# Substitutions in a minibinder against a DUF1330 domain-containing protein

The target was a DUF1330 domain-containing protein from Poribacteria bacterium.

Target sequence: MIAKAQQENAPKYTILVFAKLHLTPTGDPEVAEKLMKEKLLSAAKGIEGLKITALKRMQLPGPGAPANTNQPDFVMMAELTDETVFAKLLTATPAALKEYGEGMKAQAGAPQFELYQILGASTE

Starting binder sequence: MKMTKEEILELLEELKKLIKEPGSIEDVKEVVDVLKKYWPDYSNQLDFLLSIYQNPNNTRFAIPIAEALIEVKKEE

The predicted pose of the binder on its target:
Amino acid sequence: MIAKAQQENAPKYTILVFAKLHLTPTGDPEVAEKLMKEKLLSAAKGIEGLKITALKRMQLPGPGAPANTNQPDFVMMAELTDETVFAKLLTATPAALKEYGEGMKAQAGAPQFELYQILGASTE
Amino acid sequence: MKMTKEEILELLEELKKLIKEPGSIEDVKEVVDVLKKYWPDYSNQLDFLLSIYQNPNNTRFAIPIAEALIEVKKEE
């Protein structure tokens, strides 16, 4: 009768990290998207206390499009249970992250990181 | 050109110390640049650490990364 029980052990995330990425003039948005979907998300799988969501801007800049330099083309959104968790990703999967990082540097250069404390969520 | 495991660990401990002090971003960057030269397989992690530390108020986020890098190097 009960639908699948709600995740009783769902992590309580307290930290949010954005990595904001702007394609370089020669960057290929399809390559960047593929790196995020295939390398980044795969590398993050199974890391306790970490949830990564990859985001793509819905209207990427193209020929003739006005420049909007404030909105990144891609975002890695990471939710962490505590400040030690991101270090686990960075050191647990070095080969996968090297491939992701080098590939993404070629498409978008260095990401801009922003850190936030999660104050709460309206749905839970 | 030649840097031993122990010398790299010494630099990583210095990096952790510099992060904990109300210190100069330039000093942290200098140590990161040396580490990237002699331990290049972890250059991306070192770049991420530096990008976090560019605001000194974020030291509590950078310290666990430095500690994890020390443990990785110890286990090599």

All structures and binding changes were computed rather than measured, and reflect how a predictive model rated each mutant's interface.

## 1. Mutant Y42F+Q45R

Predicted affinity under Y42F+Q45R declined from that of the starting design, the current lead. The binder's loop residue Y42 had rested against target P94, while Q45, in helix 3, lay against target L90 and hydrogen-bonded to its backbone. The mutant could not be placed reliably. A charged arginine may have suited the leucine surface poorly, but the loss of the tyrosine hydroxyl could also have contributed.

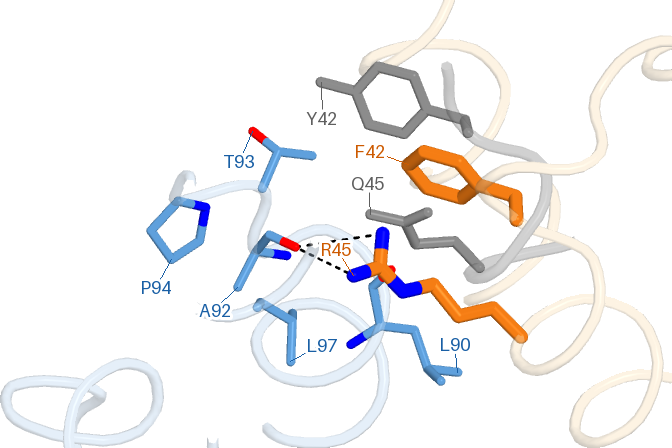
Y42F+Q45R near target L90, P94 and L97, with old side chains in gray, new ones in orange and target residues in blue. Throughout, dashed lines are the polar contacts of just the one model drawn; the text counts only contacts that most of the models share.

## 2. Mutant I52L

In terms of predicted binding, I52L was a step backward from the current lead. I52, in binder helix 3, had contacted L115 on a target strand, and no dependable complex emerged with leucine. The two side chains are similar in size and hydrophobicity, so branching may have mattered in this setting.

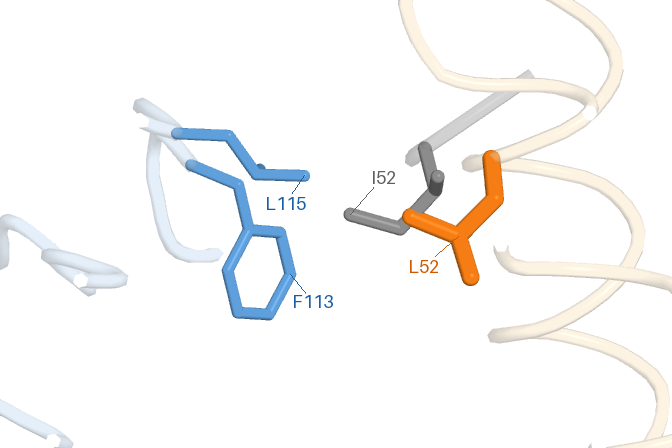
I52L beside target F113 and L115.

## 3. Mutant F48A+F61Y

Within the binder, F48A+F61Y left predicted affinity about the same, and the current lead was retained. F48, in helix 3, had covered target F86, L90 and F113, whereas alanine reached only F113. In helix 4, Y61 kept the phenylalanine's contacts with target I15, E83 and L115. Binder I52 newly met target F86, and binder N58 settled against target L115, which may have offset the missing ring.

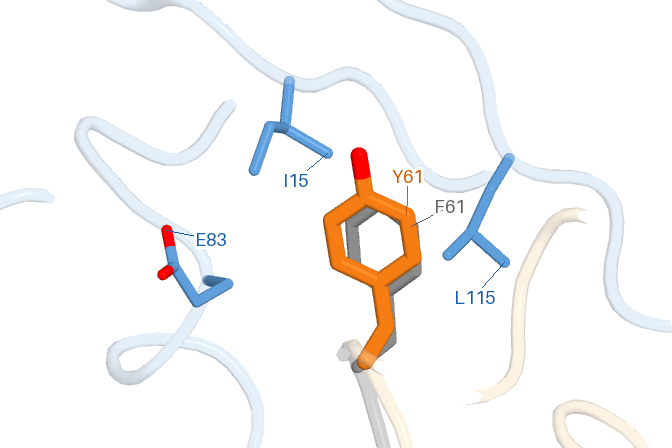
F61Y among target I15, E83 and L115.

## 4. Mutant A68H

Modelled binding to the target under A68H was severely impaired. A68, in binder helix 4, had only grazed A87 and T91 on a target helix, and the histidine mutant had no convincing docked arrangement. The light contact probably reflected a narrow gap, with room for a methyl group but not an imidazole ring.

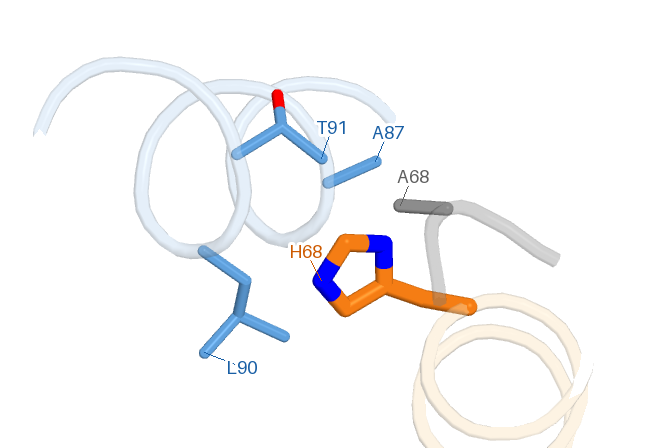
A68H facing target A87, L90 and T91.

## 5. Mutant D47E+F61D

For D47E+F61D, the affinity prediction was a decline from the current lead. Binder D47, in helix 3, had formed a salt bridge with target K105, and binder F61 had lain across target I15, E83 and L115. The mutant's position was uncertain. Aspartate at 61 would remove a hydrophobic ring and bring negative charge near target E83, a plausible cost, although the longer acid at 47 may have shared responsibility.

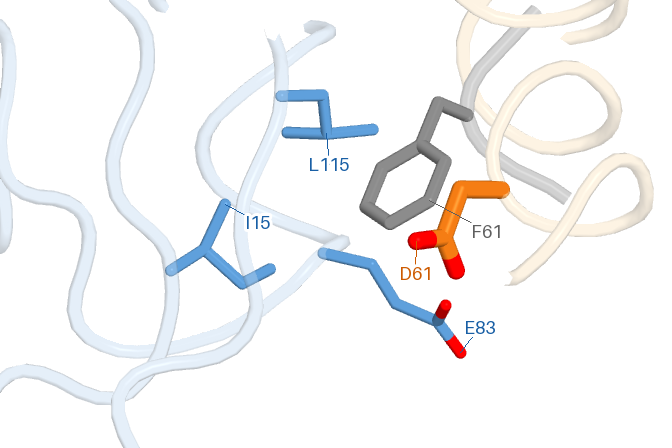
F61D near target I15, E83 and L115.

## 6. Mutant D41S

As far as computed binding went, D41S was a step back from the current lead. The binder's loop residue D41 had made a salt bridge with target K98, and the serine mutant did not dock reliably. A short, neutral side chain presumably offered neither charge pairing nor much surface to pack against the lysine.

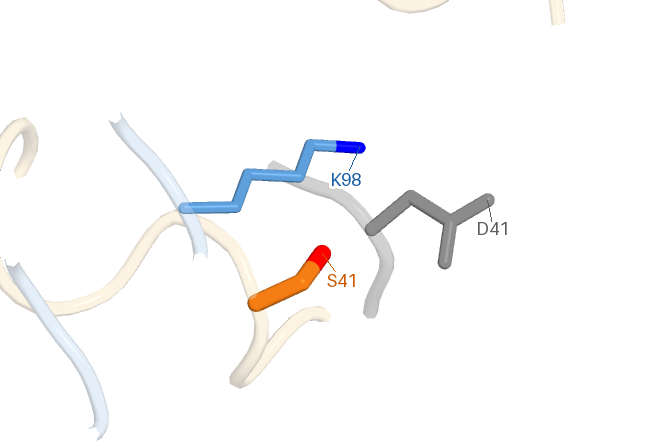
D41S opposite target K98.

## 7. Mutant N58I

The binder's N58I substitution decreased its predicted affinity for the target. N58, assigned to helix 4, had only brushed target L115, while isoleucine packed against it. This added hydrophobic contact did not explain the decline. Asparagine often stabilizes the start of a helix, and such a role may have been lost.

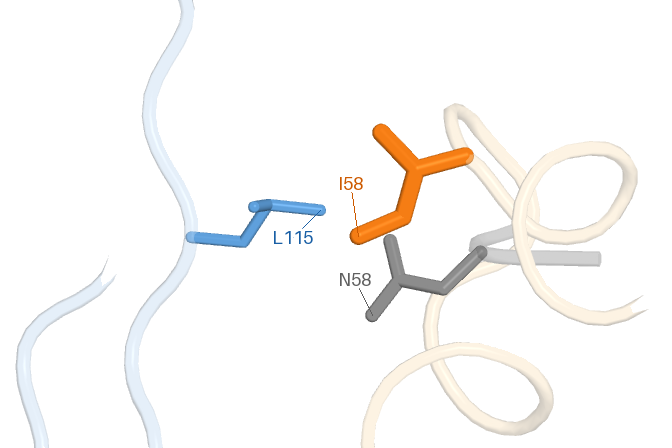
N58I beside target L115.

## 8. Mutant Y42K

Binding under Y42K was predicted to be impaired. The binder's tyrosine had rested on target P94, and lysine yielded no trustworthy complex. Aromatic rings pack well against proline, and a flexible, charged side chain was probably a poor replacement. Positive charge may also have been unwelcome on a target helix that carried K98.

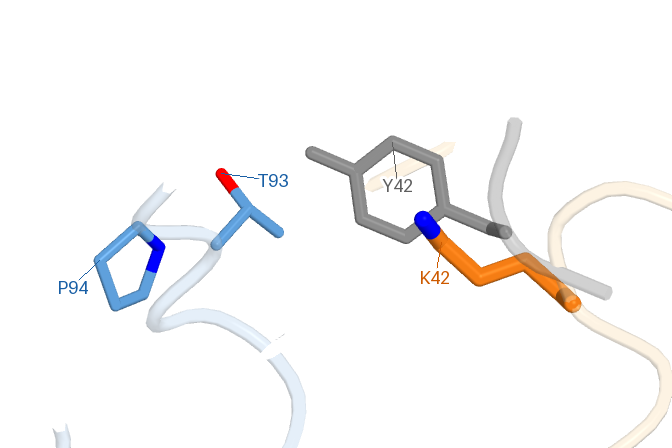
Y42K near target T93 and P94.

## 9. Mutant N44E+F61R

The affinity computed for N44E+F61R showed a steep decline from the current lead. N44, in binder helix 3, had hydrogen-bonded to target K105, and binder F61 had contacted target I15, E83 and L115. No reliable placement was found, even though the new charges might have paired with target K105 and E83. Charge was possibly costly on these partly hydrophobic surfaces, but the two effects could not be separated.

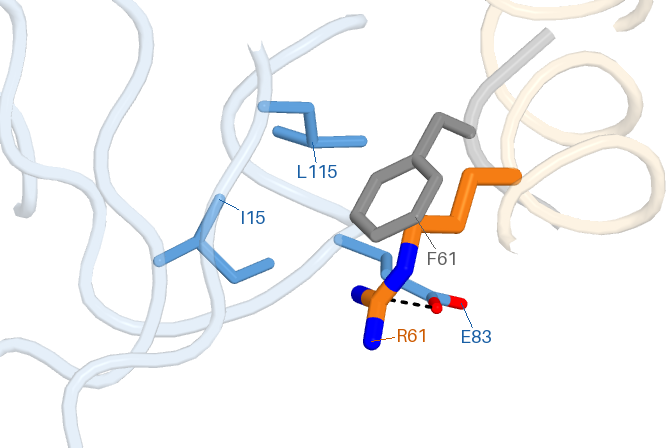
F61R near target I15, E83 and L115.

## 10. Mutant S51R

In modelled binding, S51R fell behind the current lead. S51, in binder helix 3, had sat against F113 on a target strand, and the arginine mutant's binding mode was unresolved. Arginine can stack on aromatic rings, but a site that serine already reached probably left too little space for it.

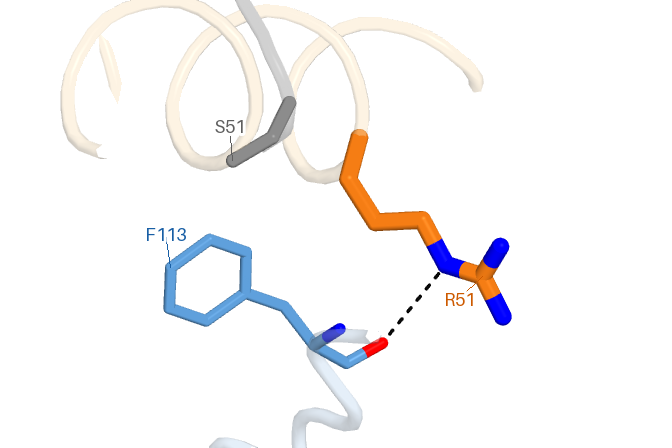
S51R facing target F113.

## 11. Mutant Y42L+D47E

Within the binder, Y42L+D47E lowered the expected affinity for the target. The contact between binder Y42 and target P94 disappeared, as did the salt bridge between binder D47 and target K105, and neither replacement found a lasting partner. Binder F61 and I65 both gained contact with target F86, apparently without making up the loss. Preserving hydrophobicity at one position and charge at the other did not preserve their interactions.

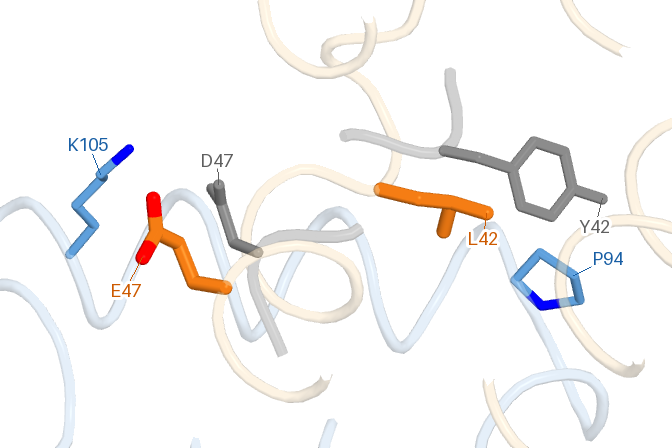
Y42L+D47E with target P94 and K105.

## 12. Mutant N58P

Predicted binding to the target was weakened under N58P. Binder N58 had made only marginal contact with target L115, and the proline mutant could not be positioned with confidence. Proline restricts the backbone and lacks an amide hydrogen. Together with N58I, this result suggested that asparagine mattered more for the binder's local conformation than for direct contact.

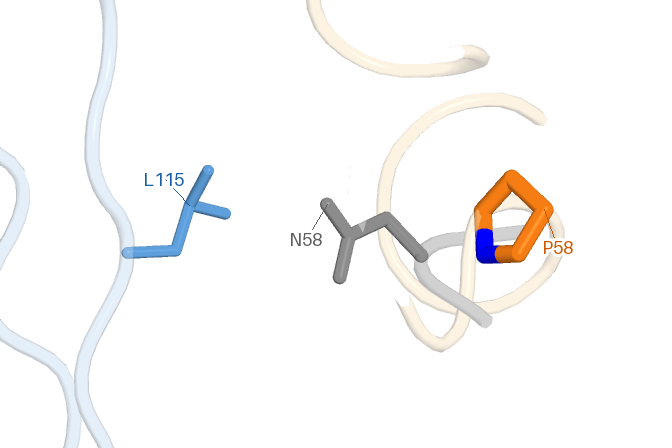
N58P beside target L115.

## 13. Mutant S43E+N44F

Predicted affinity under S43E+N44F improved on the current lead. In binder helix 3, S43 had lacked a persistent partner, and N44 had hydrogen-bonded to target K105. E43 now formed a salt bridge with that lysine, while F44 packed against target L90, L97 and Y100. The pair seemed to divide the work, with the acid engaging the charge and the ring covering a hydrophobic patch, although neither was tested alone. Both substitutions were carried forward in the new lead.

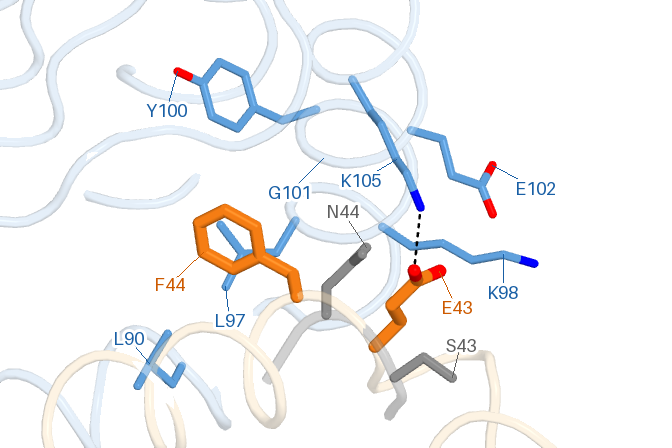
S43E+N44F with target L90, L97, Y100 and K105.

## 14. Mutant Y42R+F48M

In terms of predicted binding, Y42R+F48M was a large step backward from the current lead. Binder R42 exchanged the tyrosine's contact with target P94 for a hydrogen bond to the backbone of target L90. Binder M48 kept target F86 and F113 but no longer reached L90.

Target L90 also lost its contact with binder F44 and its backbone hydrogen bond with binder Q45. Meanwhile, binder F44 and S51 made new interactions with target F113, and binder I52 with target F86. The loss of packing around target L90 plausibly outweighed these gains.

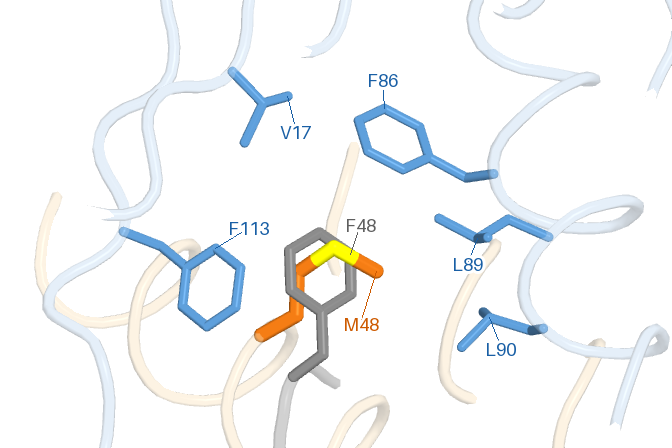
F48M among target F86, L90 and F113.

## 15. Mutant S51G

The binder's S51G substitution greatly increased its predicted affinity for the target. Serine had pressed against target F113, whereas glycine scarcely met it. The neighboring binder residue I52 shifted from target L115 to F86 and F113. Removing the side chain may have let helix 3 seat more closely on these aromatic residues, consistent with the decline under the bulkier S51R. S51G was carried forward in the new lead.

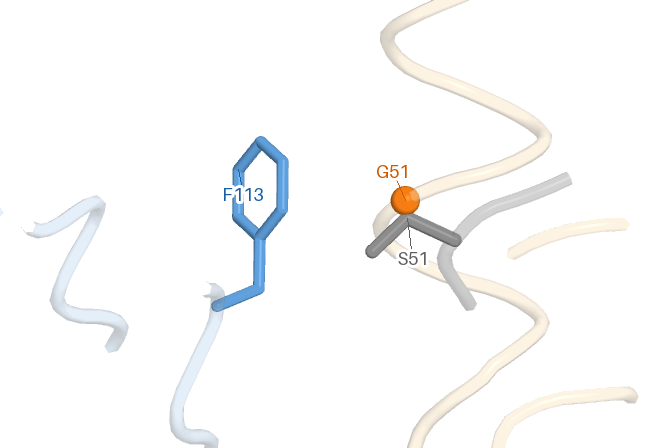
S51G facing target F113.

## 16. Mutant I52L+A62V

Computed binding to the target under I52L+A62V was improved. Binder I52 had contacted target F86 and F113, and leucine kept only F113. Position 62, in binder helix 4, made no consistent target contact as alanine or valine, while binder I65 gained contact with target A87.

These changes did not clearly account for the gain. I52L alone had been unfavorable in the starting design, so either A62V or the intervening substitutions, perhaps the adjacent S51G, may have made the difference. Both substitutions entered the new lead.

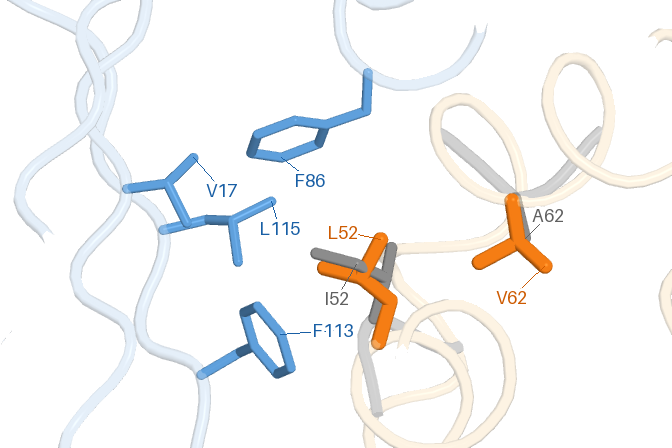
I52L+A62V with target F86, F113 and L115.

## 17. Mutant Y42K+I65S

For Y42K+I65S, the affinity prediction was a sharp decline from the current lead. Binder Y42 had rested on target P94, and I65, in helix 4, had packed against target F86, A87 and L90. The mutant gave no credible bound structure. Y42K had already been unfavorable alone in the starting design, and a small, polar serine at 65 probably added to the cost by leaving hydrophobic surface uncovered.

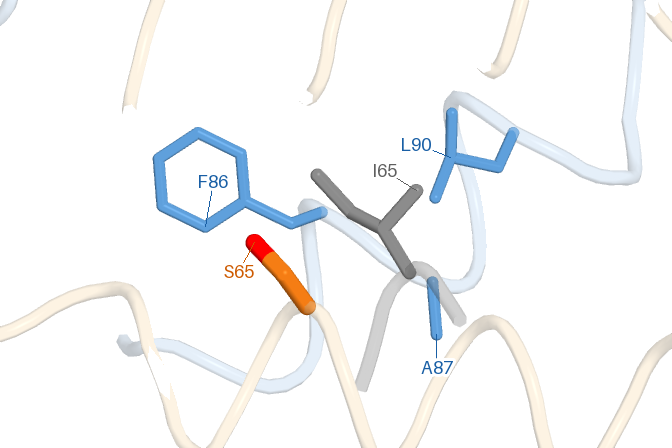
I65S opposite target F86, A87 and L90.

## 18. Mutant D41Y

In terms of predicted binding, D41Y was neither a clear gain nor a clear loss, and the current lead was retained. Binder D41 had formed a salt bridge with target K98, whereas tyrosine lay against both K98 and P94. Packing on the proline and the lysine's aliphatic stem may have replaced the charge pair, a compensation that serine could not readily have offered.

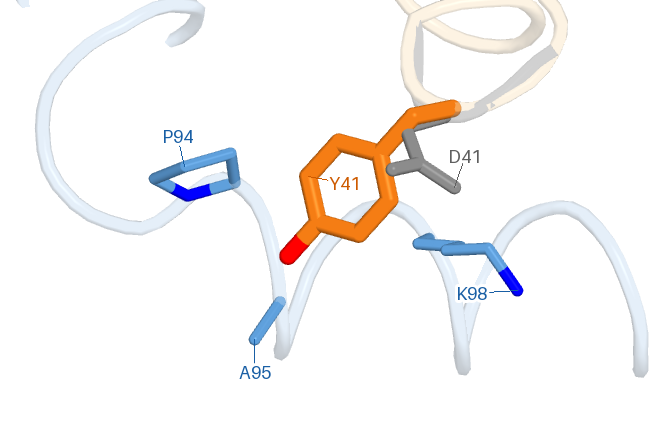
D41Y beside target P94, A95 and K98.

## Best design and preferences of the target

The best design was the lead from mutant 16, carrying S43E+N44F+S51G+I52L+A62V. Its interface was modelled with confidence, and its predicted binding was far better than that of the starting design.

Final binder sequence: MKMTKEEILELLEELKKLIKEPGSIEDVKEVVDVLKKYWPDYEFQLDFLLGLYQNPNNTRFVIPIAEALIEVKKEE

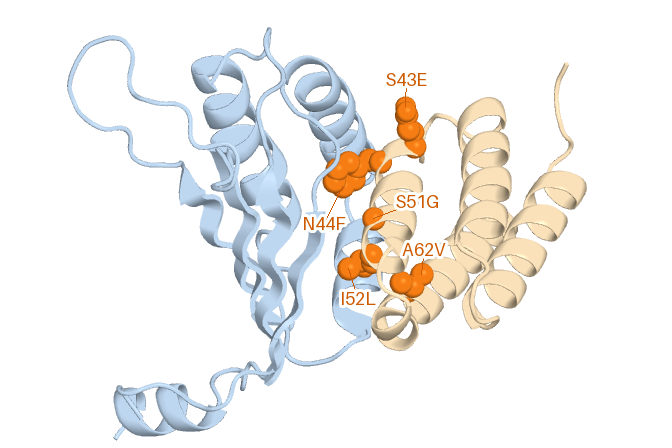
The final complex, with the target in pale blue, the binder in pale orange and side chains that differed from the start as orange spheres.

The predictions favored hydrophobic coverage of the target's helical surface and nearby strands. Target L90 was central, contacted by binder F44, F48 and I65 and hydrogen-bonded through its backbone to binder Q45. F44 extended to target L97, Y100 and G101, F48 to F86 and F113, and I65 to F86 and A87. Binder L52 met target F113, while binder P64 and V72 rested on target T84 and T91, respectively. An aromatic residue at binder position 61 suited target I15, L80, E83 and L115. Alanine at 48 was tolerated in combination with F61Y.

At the margins, the predictions favored tyrosine at binder position 42 against target P94, glutamate at 43 paired with target K105, and aspartate or tyrosine at 41 against target K98. They also favored glycine at 51, alanine at 68 and asparagine at 58. Bulk at 51 or 68 was disfavored, as were mutants that replaced Y42, lengthened D47, placed charge at 61 or put serine at 41 or 65, although several of these substitutions were tested only in pairs.